# Mutating a minibinder against a Nocardia protein

The target is a protein-tyrosine-phosphatase-like N-terminal domain-containing protein from Nocardia.

Target sequence: MTQSPVDHAAHPRGDLPLDQKLALEAAAARLLREFGDHTDEHTIDHLLYSTYNRVARQAKVETFLPLLAERFTRERLQAMTAPG

Starting minibinder: SINPEAELKNIIDSLKQMAGIDKEVAKDIKEMIKAVKILLKMGDKLTKTAVKKAIKKVKKILKKQTDKKKKAKLQILANYIVDSLQRLLPYLPN

Backbone model:
């Protein structure tokens, strides 16, 4: 079986600045602690990084993008797991 | 469910990360951290009233900023802190 050399995780936005990467890793850890009973780490990482890429493409204020991505991901996870 | 102590630690951790990202507003972020740390130090004595006072303090820090660009950045942080603190309220005594 021949696999494509392109790795999805390797190209979410090209080279993330280190401070952005560390902030996203911390955000993922917070989301996993909050939602880990219902959602696995891979799914949380996927949602967070895809949200980050979307927000980064659309942002007019580029500061604190990891915090915005975490906020929107939390809202999505709450909708997936909360009764209300 | 939400554990208030864990959530307060998460807020502080997030704010410390953001202070490292944006040096221009790091002093304002550190003031917001102080407001949240007061709540963490209360432990079992944490109340709805204390949380509401911290929310007011965060909003006051934002209001004091007159630089339009810094204020826009701080608005993002204030929204995050206020939302996170408001989610604690149902779990706290008055």
């Amino acid at each position: 079986m021949t696999q494509s050399p392109v790795d999805h995780a390797a190209h979410p936005r090209g080279d993330l600045p280190l401070d952005q990467k560390l902030a996203l890793e911390a955000a993922a850890a917070r989301l996993l602690r909050e939602f880990g009973d219902h959602t696995d780490e891979h799914t949380i990482d996927h949602l967070l990084y895809s949200t980050y890429n979307r927000v980064a493409r659309q942002a007019k204020v580029e500061t604190f993008l990891p915090l915005l991505a975490e906020r929107f991901t939390r809202e999505r996870l709450q909708a997936m797991t909360a009764p209300g | 469910s939400i554990n208030p102590e864990a959530e307060l630690k998460n807020i502080i951790d997030s704010l410390k990360q953001m202070a490292g990202i944006d040096k221009e507003v790091a002093k304002d972020i550190k003031e917001m951290i102080k407001a949240v740390k007061i709540l963490l130090k209360m432990g079992d004595k944490l109340t709805k009233t204390a949380v509401k006072k911290a929310i007011k303090k965060v909003k006051k820090i934002l209001k004091k900023q007159t630089d339009k660009k810094k204020k826009a950045k701080l608005q993002i942080l204030a929204n995050y802190i206020v939302d996170s603190l408001q989610r604690l309220l149902p779990y706290l005594p008055n």

Every structure and outcome here is a computed prediction, and none comes from measurement.

## Step 1: S84D

Q: The starting design cannot be placed reliably on the target, so the contacts of its Ser84, in helix 4, are unknown. What does S84D do?

A: Predicted affinity increases, and this variant becomes the working design. Asp84 forms a salt bridge with target Arg71, which probably helps anchor helix 4.

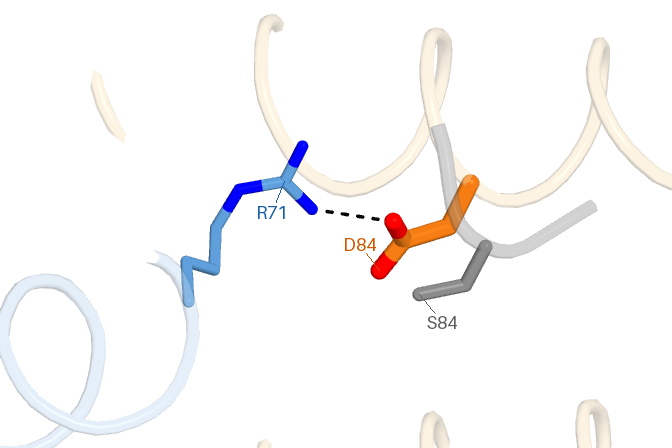
S84D beside target Arg71, with the old side chain gray, the new one orange and target residues blue. The close-ups each come from a single predicted structure, whose polar contacts are dashed; the text counts only contacts that most of the models share.

## Step 2: Y80N

Q: One turn away, binder Tyr80 rests against target Leu67, Leu68 and Arg71. How does Y80N fare?

A: It is predicted to bind far worse, with no dependable placement, so Tyr80 stays. A small, polar asparagine probably cannot cover the leucines as the ring does.

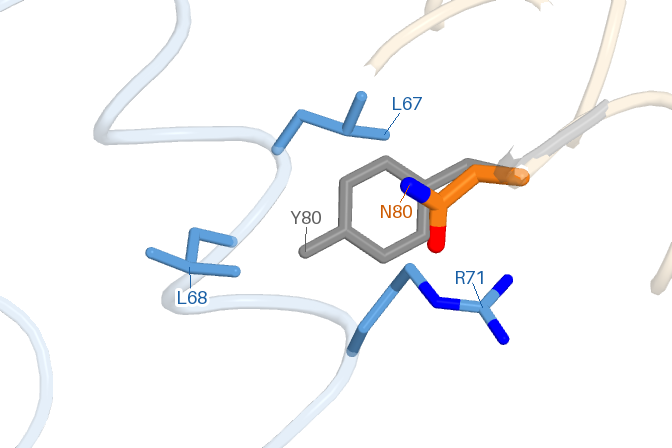
Y80N overlaid on the working design, with target Leu67, Leu68 and Arg71.

## Step 3: D13K+D22H

Q: Binder Asp13, in helix 1, packs against target Arg30 and pairs with its charge, while binder Asp22, in a loop, meets target Phe64. What follows from D13K+D22H?

A: A large predicted loss, and both mutations are dropped. The binder's position becomes uncertain. Lysine may repel Arg30, but its effect cannot be separated from the histidine's.

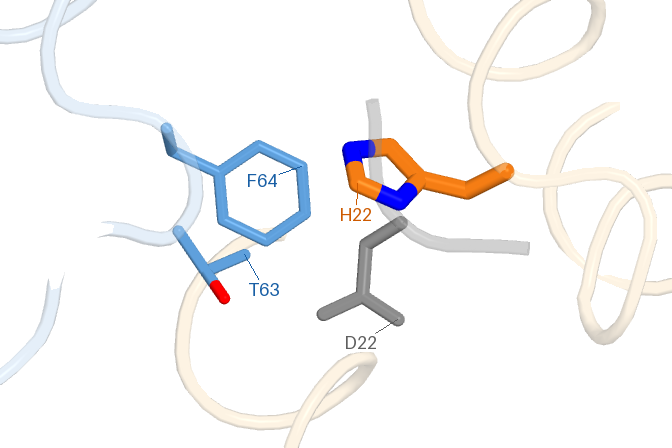
D22H with target Thr63 and Phe64.

## Step 4: Q17E

Q: Gln17, in binder helix 1, lies against target Ala23 and Ala26. What happens with Q17E?

A: Predicted affinity decreases sharply, and the working design keeps glutamine. No reliable complex emerges, and the contacts do not explain the loss.

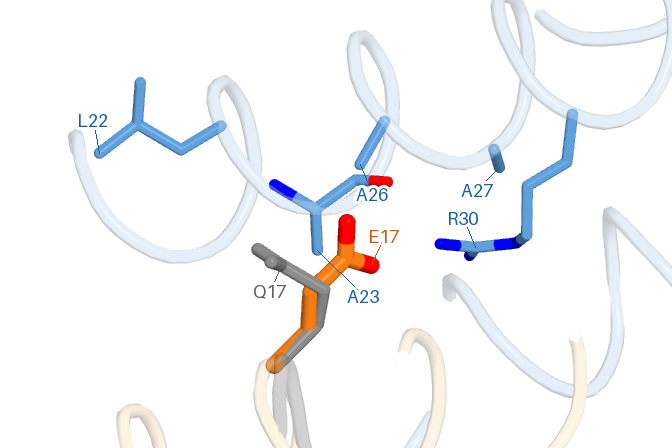
Q17E overlaid on the working design, near target Ala23, Ala26 and Arg30.

## Step 5: S14V+G20Y

Q: In binder helix 1, Ser14 grazes target Arg30, Leu67 and Glu70, and Gly20 just reaches target Asp19. What does S14V+G20Y change?

A: The pair is predicted to stabilize the complex, and both are kept. Val14 makes the same light contacts, while Tyr20 packs against Asp19. Binder Asp13 stops packing against Arg30, and binder Glu7 no longer sits near the like charge of target Glu34. Added contact, a steadier helix without glycine or reduced repulsion could contribute, and neither mutation can be credited alone.

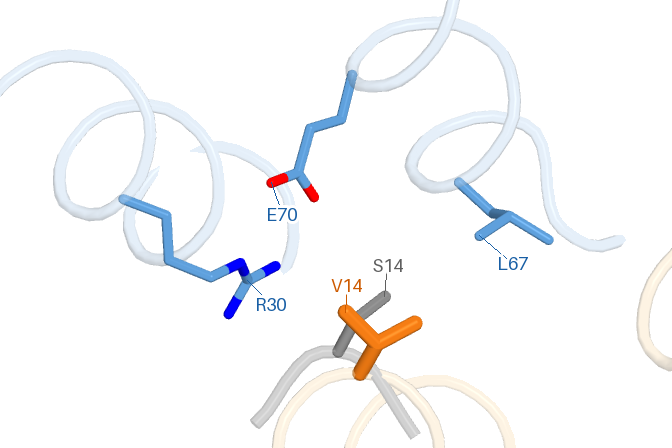
S14V with target Arg30, Leu67 and Glu70.

## Step 6: Y20R

Q: Binder Tyr20 now leans on target Asp19. What if Y20R puts a positive charge there?

A: The predicted loss is large, so Tyr20 remains. Despite the chance of a salt bridge, the binder finds no clear position, suggesting that the ring's packing matters more here than charge.

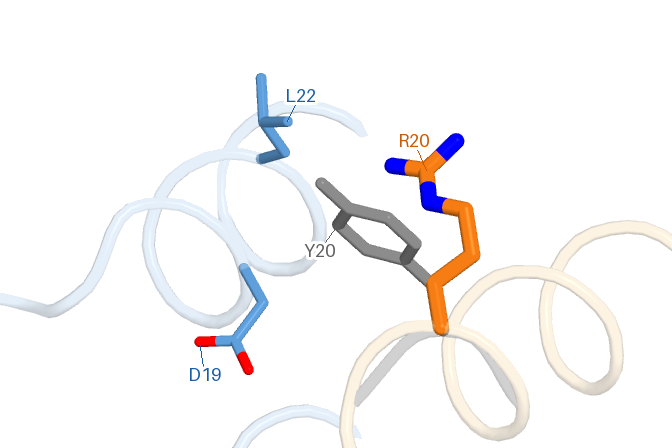
Y20R overlaid on the working design, with target Asp19 and Leu22.

## Step 7: I21H

Q: Next door, binder Ile21 sits against target Asp19 and Pro66. How does I21H compare?

A: It is predicted to bind much worse and is discarded. Its contacts are unresolved, but a flat, polar histidine probably suits the proline's surface less well than isoleucine does.

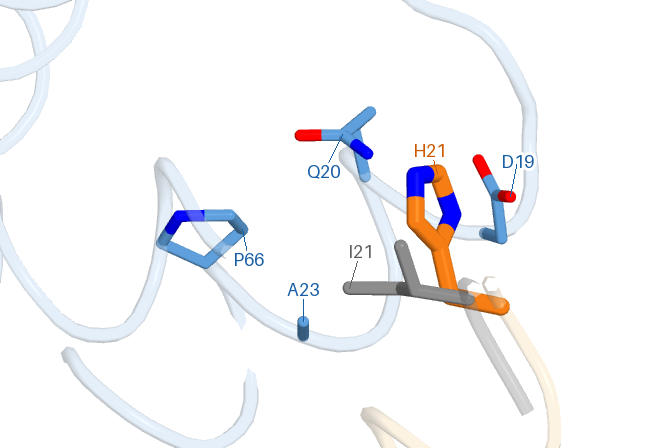
I21H overlaid on the working design, near target Asp19 and Pro66.

## Step 8: D13K+M18V

Q: In binder helix 1, Asp13 has a salt bridge to target Arg30, and Met18 contacts target Phe64 and Leu67. What comes of D13K+M18V?

A: Predicted affinity falls steeply, and neither is kept. The complex is poorly defined. Charge reversal beside Arg30, valine's shorter reach or both may be responsible.

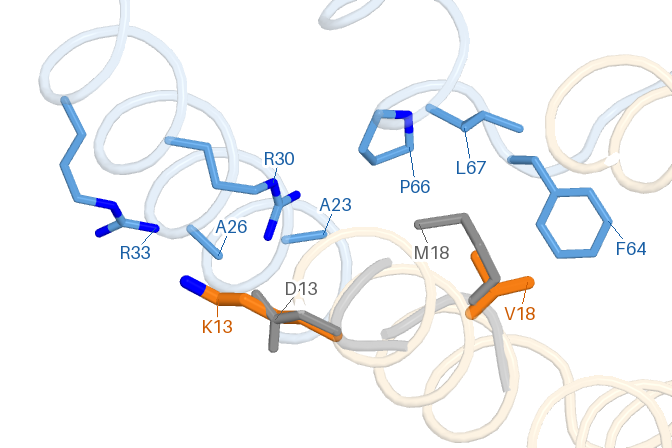
D13K+M18V overlaid on the working design, near target Arg30, Phe64 and Leu67.

## Step 9: I29Y+K73L

Q: Binder Ile29, in helix 2, touches target Phe64, and binder Lys73, in helix 4, lies against target Thr63. What about I29Y+K73L?

A: This pair is predicted to destabilize the complex greatly and is set aside. With no trustworthy structure, either could be the cause: tyrosine may crowd Phe64, or leucine may fit the target's loop poorly.

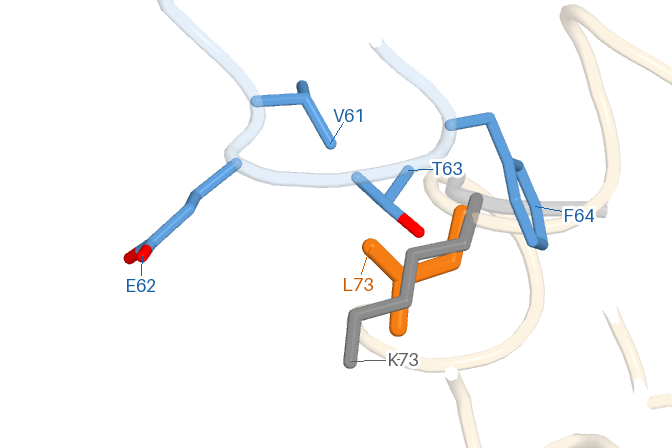
K73L overlaid on the working design, near target Glu62, Thr63 and Phe64.

## Step 10: V14H

Q: Binder Val14 only brushes target Arg30, Leu67 and Glu70. What does V14H bring?

A: A large predicted loss, so Val14 stays. The binding arrangement becomes unclear. Histidine may be too bulky for a space that accepts serine and valine.

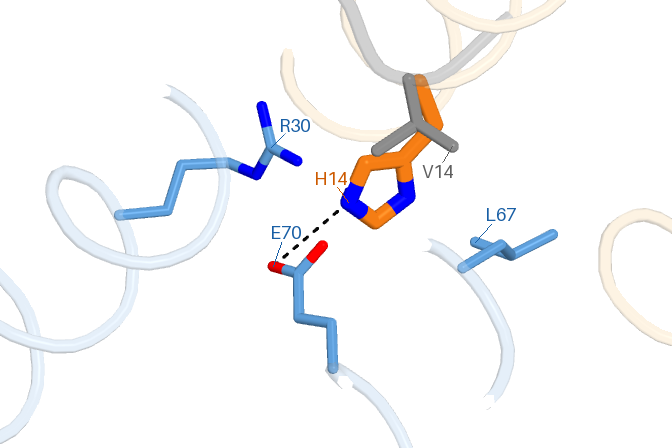
V14H with target Arg30, Leu67 and Glu70.

## Step 11: Q17E

Q: Binder Gln17 now touches target Ala23 and hydrogen-bonds to target Arg30. What does Q17E do in this setting?

A: It is predicted to bind better and joins the working design. Glu17 keeps the Ala23 contact and forms a salt bridge with Arg30, while binder Asp13 loses its own. Only S14V+G20Y separates this from step 4, so that pair may position residue 17 where its charge is useful.

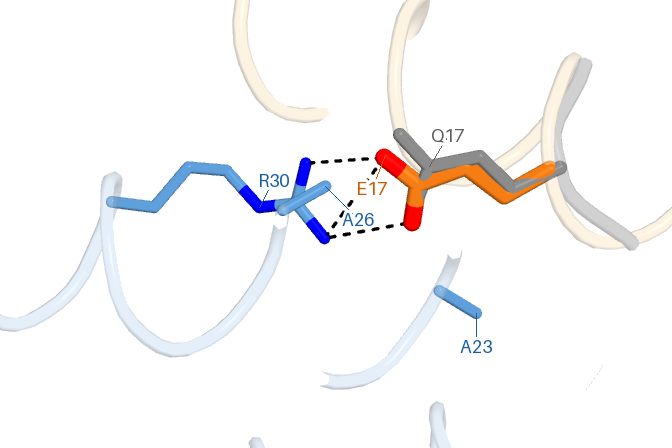
Q17E with target Ala23, Ala26 and Arg30.

## Step 12: D13E

Q: Binder Asp13 is left with only a glancing contact to target Arg30. What if D13E lengthens it by one carbon?

A: Predicted affinity drops sharply, and Asp13 is retained. The variant has no reliable placement despite its unchanged charge, which so slight a contact does not explain.

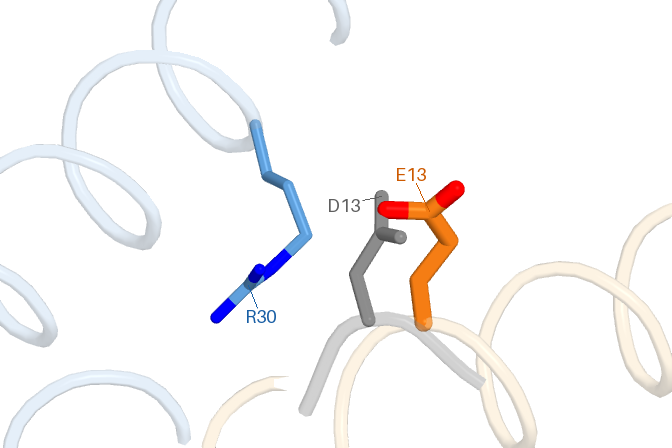
D13E with target Arg30.

## Step 13: L77Y

Q: Leu77, in binder helix 4, presses on target Phe64. How does L77Y do?

A: It is predicted to bind far worse, so leucine stays. The new contacts are uncertain, but the larger ring may not fit among the binder side chains already surrounding Phe64.

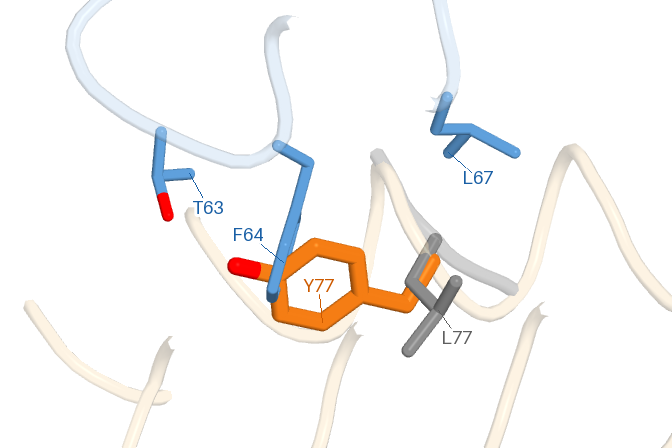
L77Y overlaid on the working design, with target Thr63, Phe64 and Leu67.

## Step 14: M18F

Q: Binder Met18 lies across target Phe64 and Leu67. What is the effect of M18F?

A: The mutation is predicted to destabilize the complex severely and is dropped. No clear binding mode remains. Methionine's flexible chain probably follows this surface in a way a rigid ring cannot.

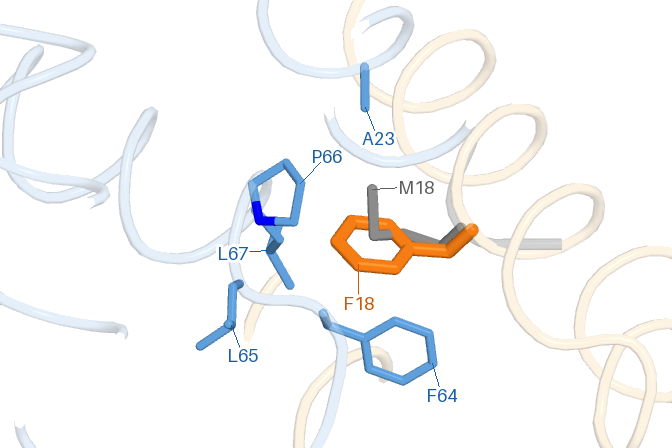
M18F overlaid on the working design, near target Phe64, Pro66 and Leu67.

## Step 15: I21T

Q: Binder Ile21 still meets target Asp19 and Pro66. Where does I21T lead?

A: To a large predicted loss, leaving Ile21 in place. The variant's position is unsettled. Threonine is branched like isoleucine but smaller and polar, so, like histidine, it points to a need for hydrophobic packing.

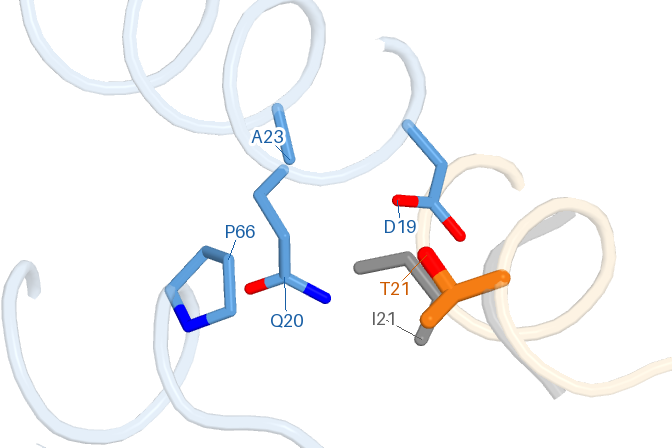
I21T overlaid on the working design, near target Asp19 and Pro66.

## Step 16: I29M+Y80W

Q: Binder Ile29 contacts target Phe64, and binder Tyr80 covers target Leu67, Leu68 and Arg71. How does I29M+Y80W turn out?

A: Predicted affinity decreases greatly, and neither carries forward. The complex cannot be modelled with confidence. Both mutations preserve hydrophobic character, so altered shape at either site is a plausible cause.

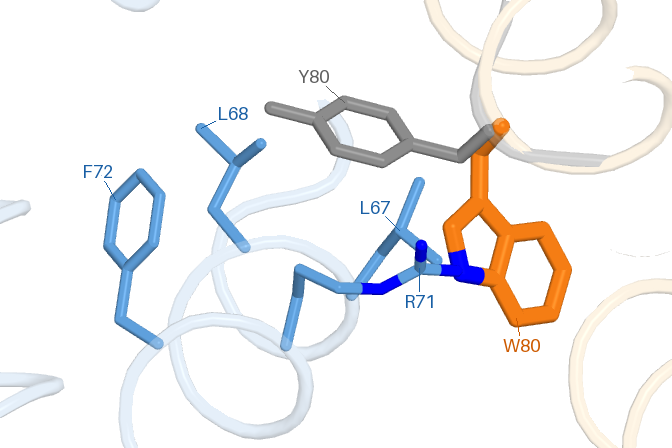
Y80W overlaid on the working design, with target Leu67, Leu68, Arg71 and Phe72.

## Step 17: D13A+E17D

Q: Binder Asp13 skims target Arg30, while binder Glu17 pairs with that arginine and touches target Ala23. What does D13A+E17D do?

A: The variant is predicted to bind much worse and is discarded. Its placement is doubtful. The shorter Asp17 may miss Arg30, though removing Asp13 could matter as much.

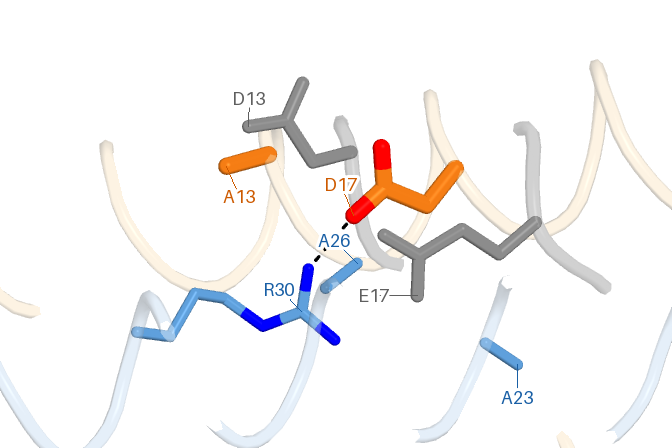
D13A+E17D with target Ala23, Ala26 and Arg30.

## Step 18: D13F

Q: D13F puts an aromatic ring where binder Asp13 lightly touches target Arg30. What is the result?

A: The predicted loss is large, and Asp13 stays. No dependable complex emerges. Losing the charge is unlikely to be the whole explanation, since glutamate also fares badly.

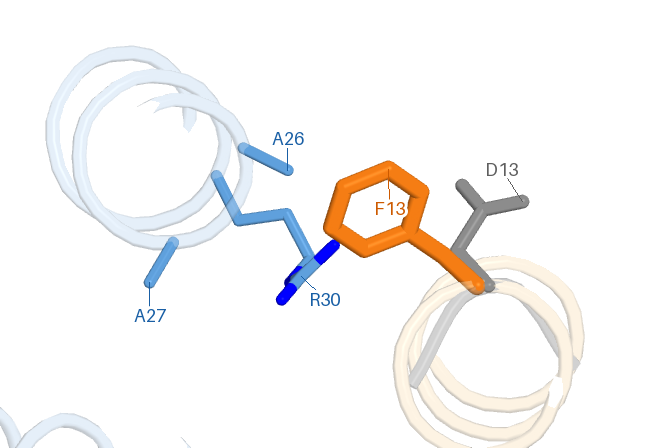
D13F overlaid on the working design, with target Ala26, Ala27 and Arg30.

## What this target wants from a binder

The best design comes from step 11. It carries S14V+Q17E+G20Y+S84D, has a confidently modelled interface and is predicted to bind far better than the start.

Final sequence: SINPEAELKNIIDVLKEMAYIDKEVAKDIKEMIKAVKILLKMGDKLTKTAVKKAIKKVKKILKKQTDKKKKAKLQILANYIVDDLQRLLPYLPN

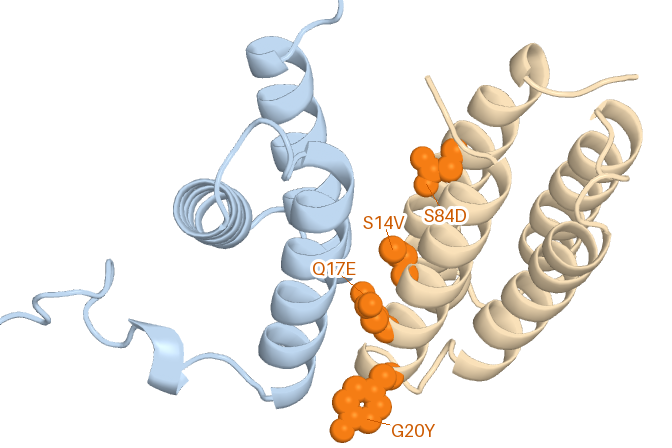
The final complex, with the target pale blue, the binder pale orange and side chains that differ from the start as orange spheres.

The predictions favor closely fitted hydrophobic packing. Binder Met18, Ile29 and Leu77 surround target Phe64, binder Ile21 meets target Pro66, and binder Tyr80 covers target Leu67 and Leu68. Nearby, binder Asp22 hydrogen-bonds to target Thr63, and binder Lys73 packs against it. Binder Tyr20, against target Asp19, and a compact Val14 are favored as a pair.

They also favor acidic side chains facing two target arginines. Arg71 pairs with binder Asp83 and Asp84, although binder Arg87 leaves a like charge close by. Arg30 contacts binder Asn10 and pairs with binder Glu17, which brings a predicted gain only once Val14 and Tyr20 are present.

On the binder, the predictions argue against aromatic rings at 18 and 77, polar replacements at 21, asparagine at 80, histidine at 14 and arginine at 20. They also favor leaving Asp13 alone, however small its final contact looks.